Client: What is the target, and where does the binder sit?

Consultant: It is spore protein SP21 from Myxococcota. The site consists mostly of strands, where hydrophobic side chains lie among acidic ones.

Client: Here is the target sequence: MSTQTSPQSTPASKTVVHPLVDVLESDSEFLLVADLPGVNKDALGITVNGGQLELEAETETLDYRRSFALGDDVDLDAVEAKLEFGVLEVHLPKRAEAQVRKVPIKG

And here is the starting minibinder, 69 residues long: MDDIDFSNYKYKEGPPAEEADIDFVEEYVRENPEEAERLRKLIEEAREGRPGPAIRLMALKIRKRLAAQ

Structure prediction before any mutation:
Amino acid sequence: MSTQTSPQSTPASKTVVHPLVDVLESDSEFLLVADLPGVNKDALGITVNGGQLELEAETETLDYRRSFALGDDVDLDAVEAKLEFGVLEVHLPKRAEAQVRKVPIKG
Amino acid sequence: MDDIDFSNYKYKEGPPAEEADIDFVEEYVRENPEEAERLRKLIEEAREGRPGPAIRLMALKIRKRLAAQ
């Protein structure tokens, strides 16, 4: 008797949604602002791999998923994230050589 | 509370602002008249048919501020 193997590992009962994300840039960083209502930080995952930032988060009814390609100018080791009240900020500092630097004028 | 300085950020990508963003900022202005002067210009610009990143970013900033109270 042969057993059929299913590629599904878990039953999917949640809707997958792409979260609303704004991308901003300053002289020193990129800033991602994601709208993740209902998400606790325990259910939030942010990974950076191969120049891609992957955002995964879930609530009882929704799975949020979004990916971003990161430029060569991002310092991947300095990425920080903060989640407050359903709003996620991901700070993507630029590498020092990619930043515009003002030269101080000493007197 | 320090404002996010939008002159230091350039909007790169994101969803268009929605009427709900404008409504949220208007409600906040109604409840917080001390900050109204600055925000009225954003609301006026959004109503002129360019509800772009400025109004959406302001709504986000206000949400963070209220969450911190």
């Amino acid at each position: 008797m042969s057993t059929q193997t299913s590629p599904q590992s878990t039953p999917a009962s949640k809707t997958v949604v792409h979260p609303l994300v704004d991308v901003l840039e300053s002289d020193s960083e990129f800033l991602l602002v994601a709208d993740l209502p209902g998400v606790n930080k325990d259910a939030l995952g942010i990974t950076v791999n191969g120049g891609q930032l992957e955002l995964e988060a879930e609530t009882e009814t929704l799975d949020y998923r979004r990916s971003f390609a990161l430029g060569d100018d991002v310092d991947l080791d300095a990425v920080e994230a903060k989640l407050e009240f359903g709003v996620l900020e991901v700070h993507l500092p630029k590498r020092a050589e990619a930043q515009v630097r003002k030269v101080p004028i000493k007197g | 509370m320090d404002d996010i300085d939008f002159s230091n950020y350039k909007y790169k990508e994101g969803p268009p602002a929605e009427e709900a963003d404008i409504d949220f900022v208007e409600e906040y202005v109604r409840e917080n008249p001390e900050e109204a002067e600055r925000l009225r210009k954003l609301i006026e610009e959004a109503r002129e048919g360019r509800p772009g990143p400025a109004i959406r970013l302001m709504a986000l900033k206000i949400r963070k501020r209220l969450a911190a109270q």

Consultant: All the structures and binding effects we discuss are computed, and none is measured. Every swap is in the binder, and each step starts from the best design so far.

Client: True or false: Y11F, K12L and K64A together cost the binder some of its binding.

Consultant: False; it gains predicted binding, and all three carry forward. On the binder's strand, Leu12 keeps the backbone hydrogen bond to target Val23, trading a salt bridge with target Glu25 and contact with Leu24 for contact with Phe30. Binder Phe11 lacks the tyrosine's hydrogen bond to target Asp22. In the third helix, Ala64 gives up a salt bridge to target Glu89 but removes a positive charge near target Lys82. This step alone cannot apportion the credit.

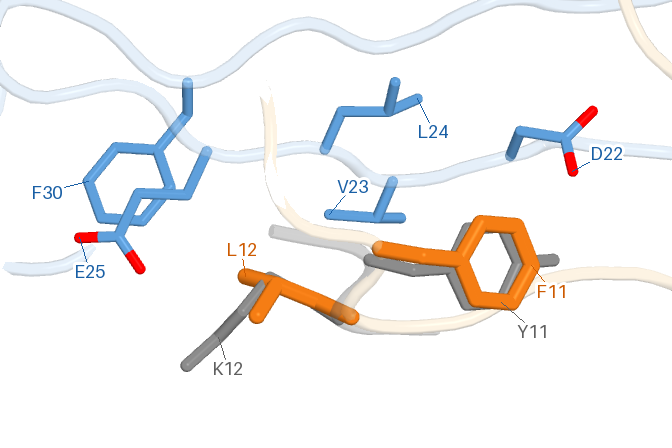
K12L and Y11F beside target Asp22, Val23, Leu24, Glu25 and Phe30, with old side chains gray, new ones orange and target residues blue. Throughout, dashed lines are the polar contacts of just the one model drawn; the text goes by what most predictions agree on, which may be fewer bonds.

Client: Does combining E13N, L57E and L60F favour or disfavour binding?

Consultant: It strongly disfavours predicted binding and is dropped. Beforehand, binder Glu13 pairs with target Arg66, while the third helix lays Leu57 against target Asp22, Leu24 and Val33, and Leu60 against target Asp35 and Val87. The variant cannot be placed reliably. An acid replacing leucine beside target Asp22 is a plausible problem, but no swap is isolated.

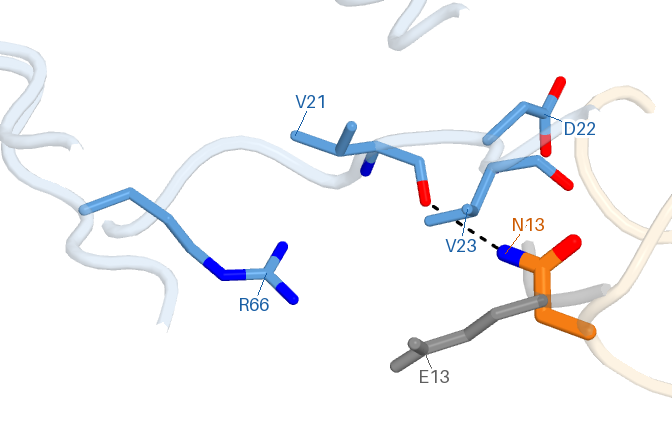
E13N with target Val21, Asp22, Val23 and Arg66.

Client: Do K10N, L60V and K61S reduce how well the binder holds on?

Consultant: Yes, the predicted hold is reduced, so they are set aside. Binder Asn10 keeps the backbone bond to target Glu25. In the helix, Val60 still meets target Val87 but no longer Asp35, and Ser61 loses the lysine's salt bridge to target Glu89. A new bridge from binder Arg56 to target Asp35 apparently fails to compensate.

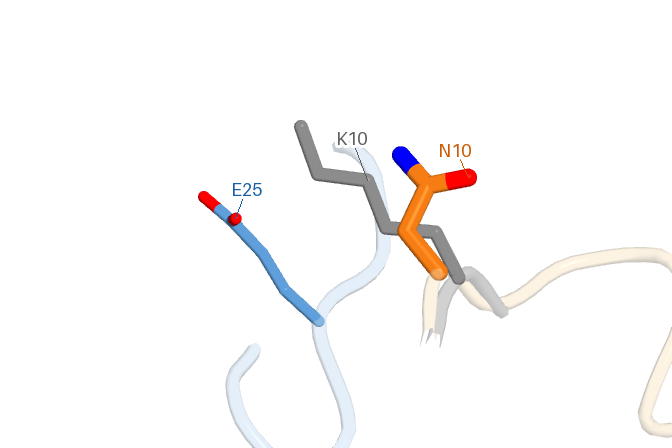
K10N beside target Glu25.

Client: Does E45A undermine what the best design so far does well?

Consultant: No, it is predicted to build on it, and Ala45 carries forward. Neither side chain at this second-helix position has a lasting target contact. Elsewhere, binder Asp2, Gly52 and Pro53 gain contacts with target Lys82, Asp22 and Leu20 respectively, while binder Arg56 and Leu60 lose some. The effect seems indirect, perhaps because less negative charge suits an acidic site or alanine steadies the helix.

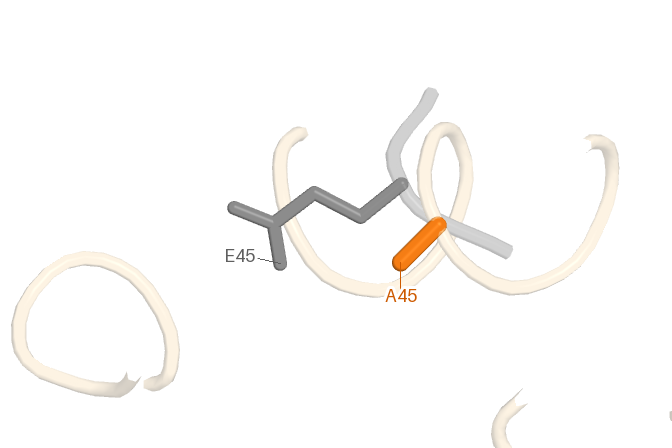
E45A, with the old binder laid onto the new pose and no target residue near enough to draw.

Client: Do Y9H, L12I and P15V weaken or strengthen the grip?

Consultant: They greatly weaken the modelled grip and are dropped. In the loop before the binder's strand, His9 retains the hydrogen bond to target Glu29, but loses the tyrosine's packing against Glu25 and Glu29. Binder Ile12 touches target Leu24 in place of Phe30. Binder Val15 stays on target Leu20 and adds a backbone hydrogen bond to Asp22. The smaller ring or the loss of proline's rigidity could each contribute.

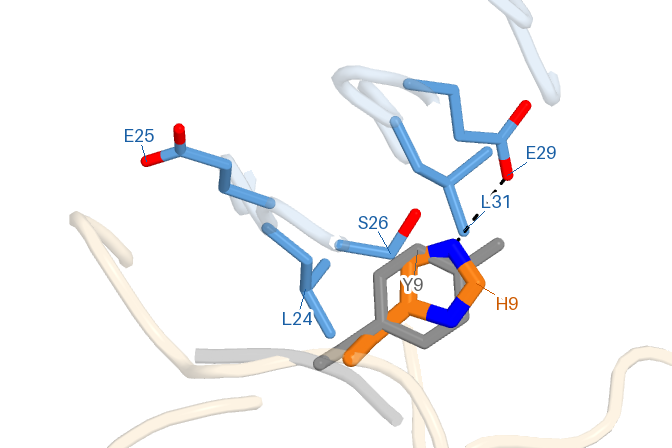
Y9H among target Leu24, Glu25, Ser26, Glu29 and Leu31.

Client: True or false: K10D costs some binding.

Consultant: False; predicted binding is retained, though without a gain Lys10 stays. Binder Asp10 loses the salt bridge to target Glu25 but preserves their backbone hydrogen bond, and binder Ile4 picks up target Glu89. That suggests strand pairing matters more here than charge.

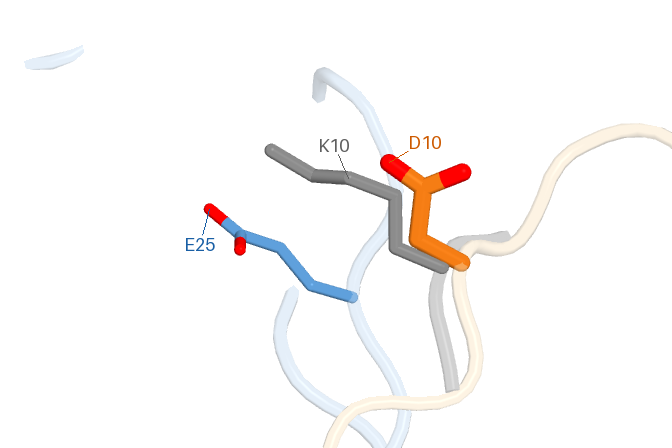
K10D next to target Glu25.

Client: Does F11Y favour or disfavour binding?

Consultant: It disfavours computed binding, so Phe11 stays. Both rings rest against target Leu24, and the small contact gains elsewhere do not explain the decline. Perhaps the hydroxyl is costly to bury near a hydrophobic side chain. Since this reverses a single swap from the first step, it supports phenylalanine in its own right.

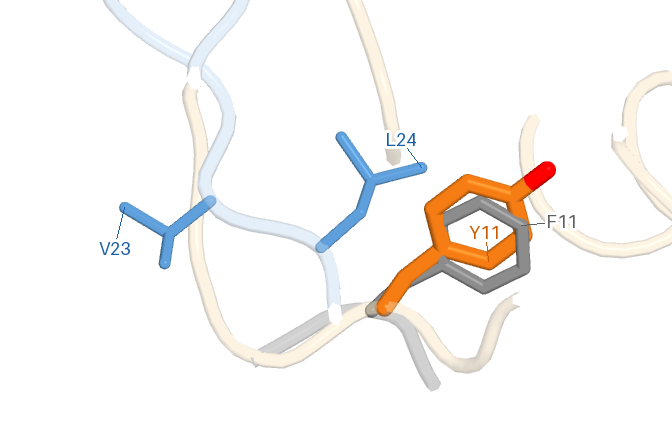
F11Y with target Val23 and Leu24.

Client: Does E13V reduce the binder's hold?

Consultant: No, the predicted hold is essentially unaffected, and Glu13 remains. Valine makes the same backbone bond and packing contact with target Val23, although binder Leu12 slips off target Phe30. The acid at this strand position appears dispensable.

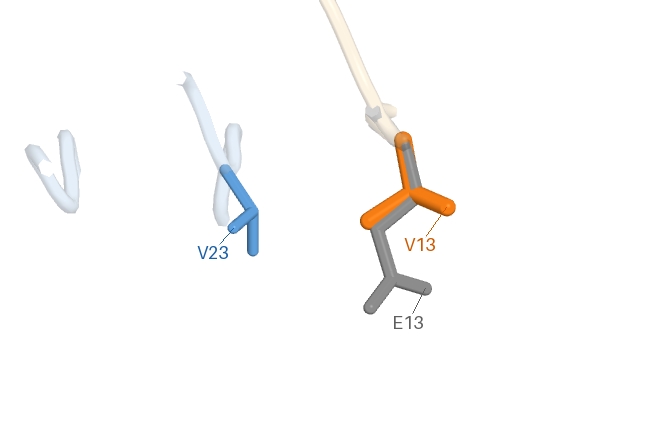
E13V beside target Val23.

Client: Does E13H undermine the best design so far?

Consultant: No, it keeps pace in the predictions, without being adopted. Histidine also pairs with and lies against target Val23, while binder Asp2 loses its bridge to target Lys82. Quite different side chains serve here, probably because the hydrogen bond belongs to the backbone.

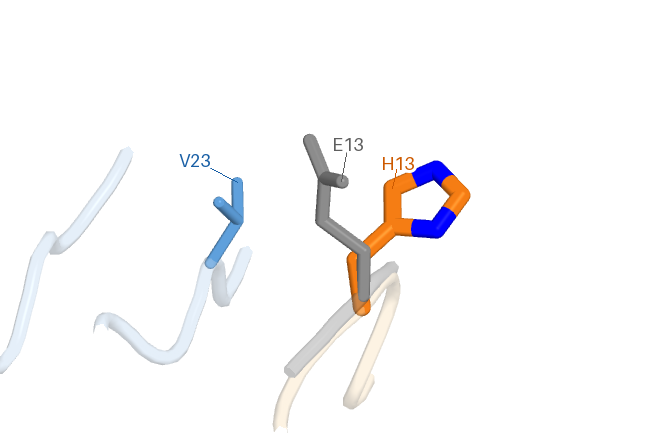
E13H beside target Val23.

Client: Does K10L weaken or strengthen the grip?

Consultant: Neither; the modelled grip is essentially unchanged, and Lys10 stays. Leucine keeps the backbone bond to target Glu25 without the salt bridge, and binder Leu12 loses touch with target Phe30. As with aspartate, the positive charge seems optional.

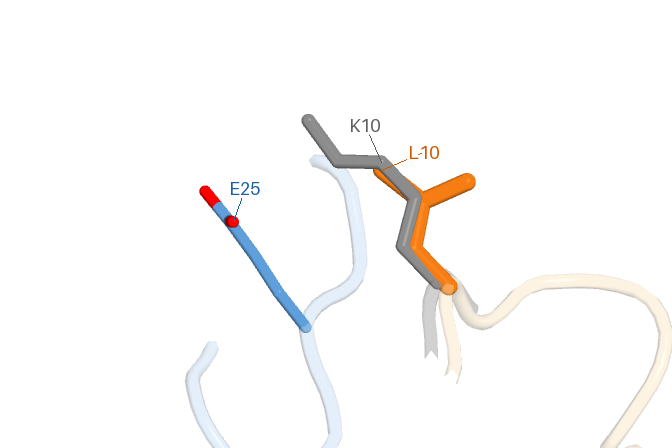
K10L next to target Glu25.

Client: True or false: L12I alone costs some binding.

Consultant: False; computed binding is retained, with Leu12 remaining in place. Isoleucine keeps the backbone bond to target Val23 and the packing against Val23 and Glu25, exchanging Phe30 for Leu24. The earlier large loss involving L12I therefore more likely comes from Y9H, P15V or the combination.

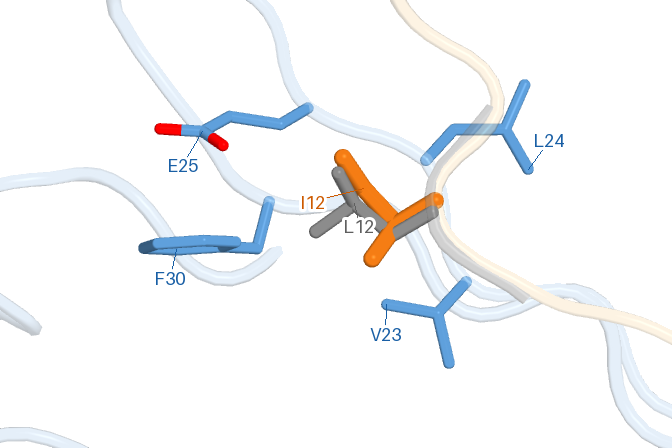
L12I among target Val23, Leu24, Glu25 and Phe30.

Client: Comment on whether G14K favours or disfavours binding.

Consultant: It heavily disfavours predicted binding and is discarded. Binder Gly14, in the loop just after the strand, only grazes target Val21 and Asp22. With lysine, no dependable bound arrangement emerges. There may be no room for a side chain, or the loop may need a backbone shape that glycine adopts easily.

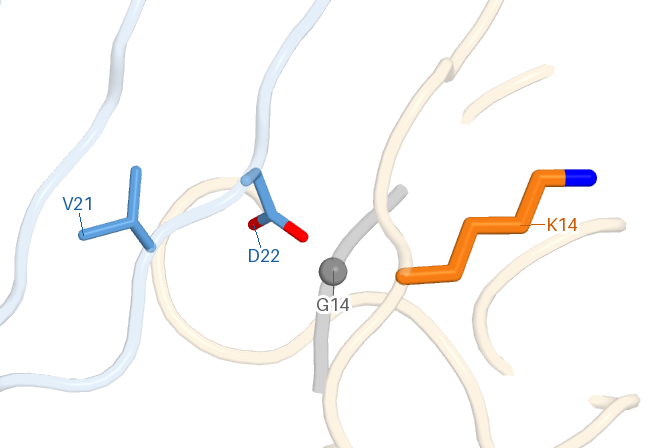
G14K near target Val21 and Asp22.

Client: Does G14R reduce the hold?

Consultant: Yes, the expected hold is sharply reduced, so Gly14 stays. Again, glycine's light contact gives way to an uncertain pose. A positive charge might look attractive near target Asp22, yet neither long basic residue is tolerated. Small replacements are untested.

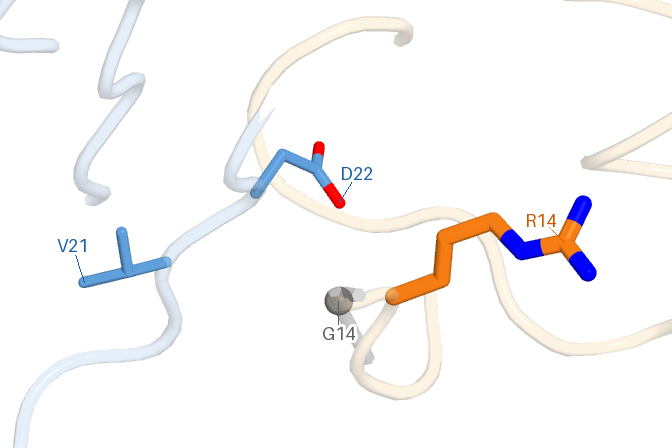
G14R near target Val21 and Asp22.

Client: Do N8W, F11D and L60F undermine the best design so far?

Consultant: Yes, they badly undermine its predicted binding and are dropped. Beforehand, binder loop residue Asn8 brushes target Glu25, Ser26 and Asp27, Phe11 covers target Leu24, and Leu60 meets target Phe85. The new contacts are too uncertain to describe. Replacing an aromatic ring with an acid on this acidic surface is suspect, but L60F also appears in an earlier large loss, so blame remains open.

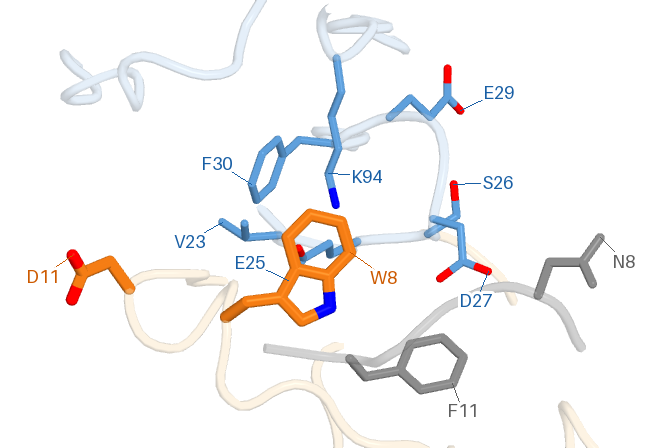
N8W and F11D, laid onto the earlier design's pose, with target residues including Val23, Glu25, Ser26 and Asp27.

Client: Does P51A weaken or strengthen the grip?

Consultant: It greatly strengthens the predicted grip, and Ala51 carries forward. In the loop leading into the binder's third helix, Pro51 scarcely reaches target Asp22. Ala51 makes a backbone hydrogen bond to it, while binder Gly52 loses its own and Leu12 leaves target Phe30. Alanine has the backbone NH that proline lacks, which plausibly gives the acid a better placed partner.

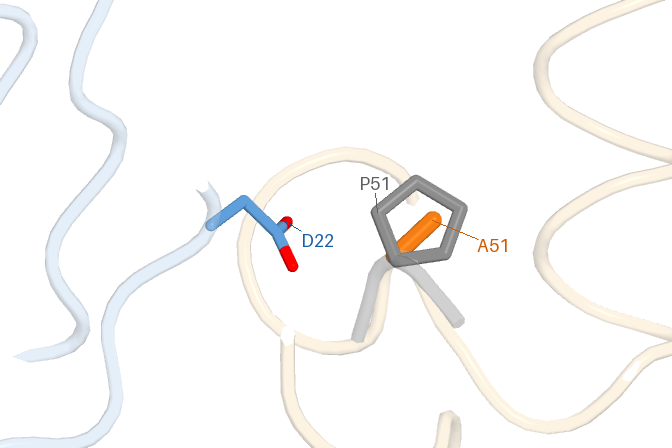
P51A beside target Asp22.

Client: True or false: F11I, G52N and A54S cost some binding.

Consultant: True; much of the predicted binding is lost, and none is kept. Binder Ile11 still touches target Leu24, but the pose shifts. Binder positions 51 and 54 both lose their backbone bonds to target Asp22, Asn52 finds no stable partner, and Pro53 leaves target Leu20 and Val21. Despite new contacts elsewhere, disruption at the start of the helix is a likely cause, though no single swap can be blamed.

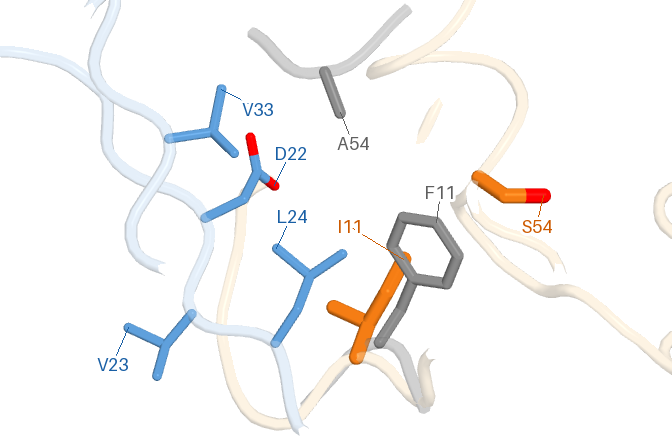
F11I and A54S with target Asp22, Val23, Leu24 and Val33.

Client: Does K61E favour or disfavour binding?

Consultant: It is predicted to do neither, so Lys61 stays. That lysine bridges to target Glu84 and Glu89 but sits near target Lys82. Glutamate escapes that repulsion only to face the two acids. Both side chains lie against target Phe85, which may matter more than charge in this mixed patch.

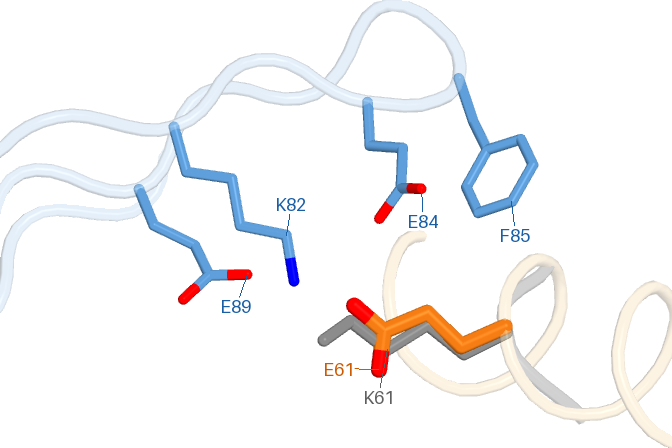
K61E among target Lys82, Glu84, Phe85 and Glu89.

Client: Does P53A reduce the hold?

Consultant: No, the computed hold is about the same, and Pro53 remains. Early in the third helix, it touches target Leu20, Val21, Asp22, Val33 and Asp35. Alanine packs more narrowly, against target Val33 and Ala34, but it and binder Gly52 gain backbone bonds to target Asp22. Hydrogen bonding may offset the lost packing.

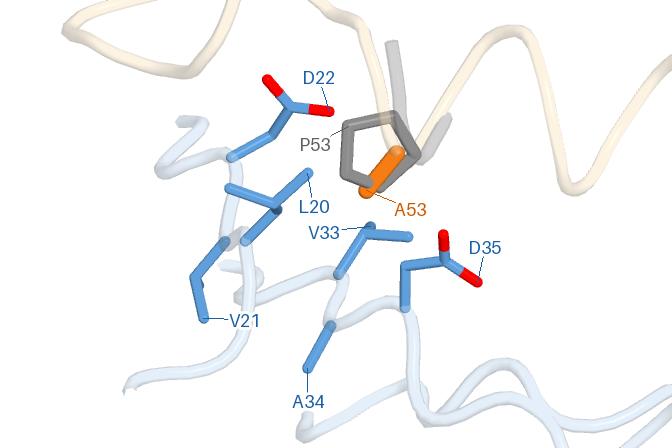
P53A with target Leu20, Val21, Asp22, Val33, Ala34 and Asp35.

Client: Does I55L undermine the best design so far?

Consultant: No, it is expected to keep pace, and Ile55 stays. Neither side chain at this third-helix position steadily engages the target, which fits a neutral result. Binder Ala54 gains contact with target Val33 without evident benefit.

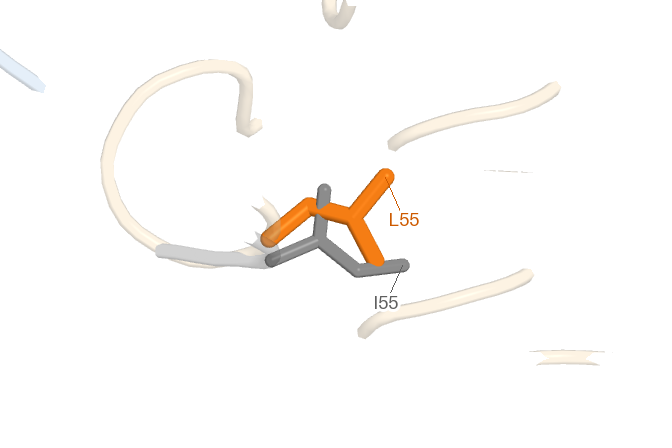
I55L, with no target residue near enough to draw.

Client: Which design is best overall?

Consultant: The one carrying Y11F, K12L, E45A, P51A and K64A. It is predicted to bind far better than the start, with a confidently modelled interface. Its sequence is: MDDIDFSNYKFLEGPPAEEADIDFVEEYVRENPEEAERLRKLIEAAREGRAGPAIRLMALKIRARLAAQ

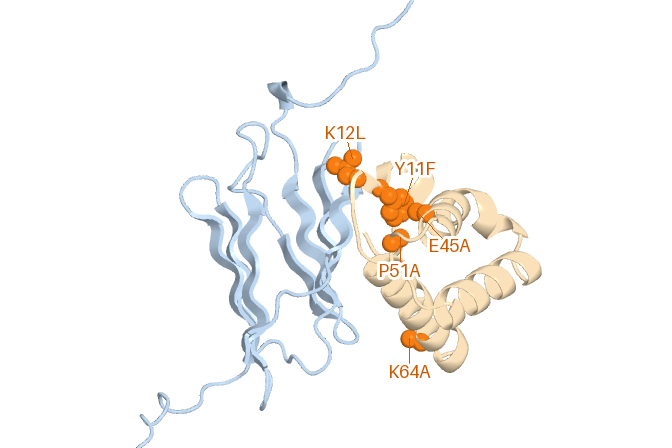
The whole final complex, with the target pale blue, the binder pale orange and side chains that differ from the start as orange spheres.

Client: What does this target want from a binder?

Consultant: The predictions favour a binder strand, positions 10 to 13, paired through its backbone with target Val23 and Glu25. Positions 10 and 13 accept varied side chains, 12 takes leucine or isoleucine, and 11 prefers phenylalanine to tyrosine against target Leu24. Binder Tyr9 and Pro15 pack on either side and seem worth keeping, though neither is tested alone.

They also favour backbone hydrogen bonds to target Asp22 from binder Ala51 and Ala54, with alanine much preferred to proline at 51. Along the helix, binder Leu57, Leu60 and Ala64 offer nonpolar side chains around target Val87 and Phe85, although that evidence comes from grouped swaps. Binder position 61 tolerates either charge, and away from the interface alanine is preferred to glutamate at 45.

The predictions argue against long basic residues in place of binder Gly14. More tentatively, they discourage acids at binder positions 11 and 57, phenylalanine at 60, and larger polar side chains at 52 and 54.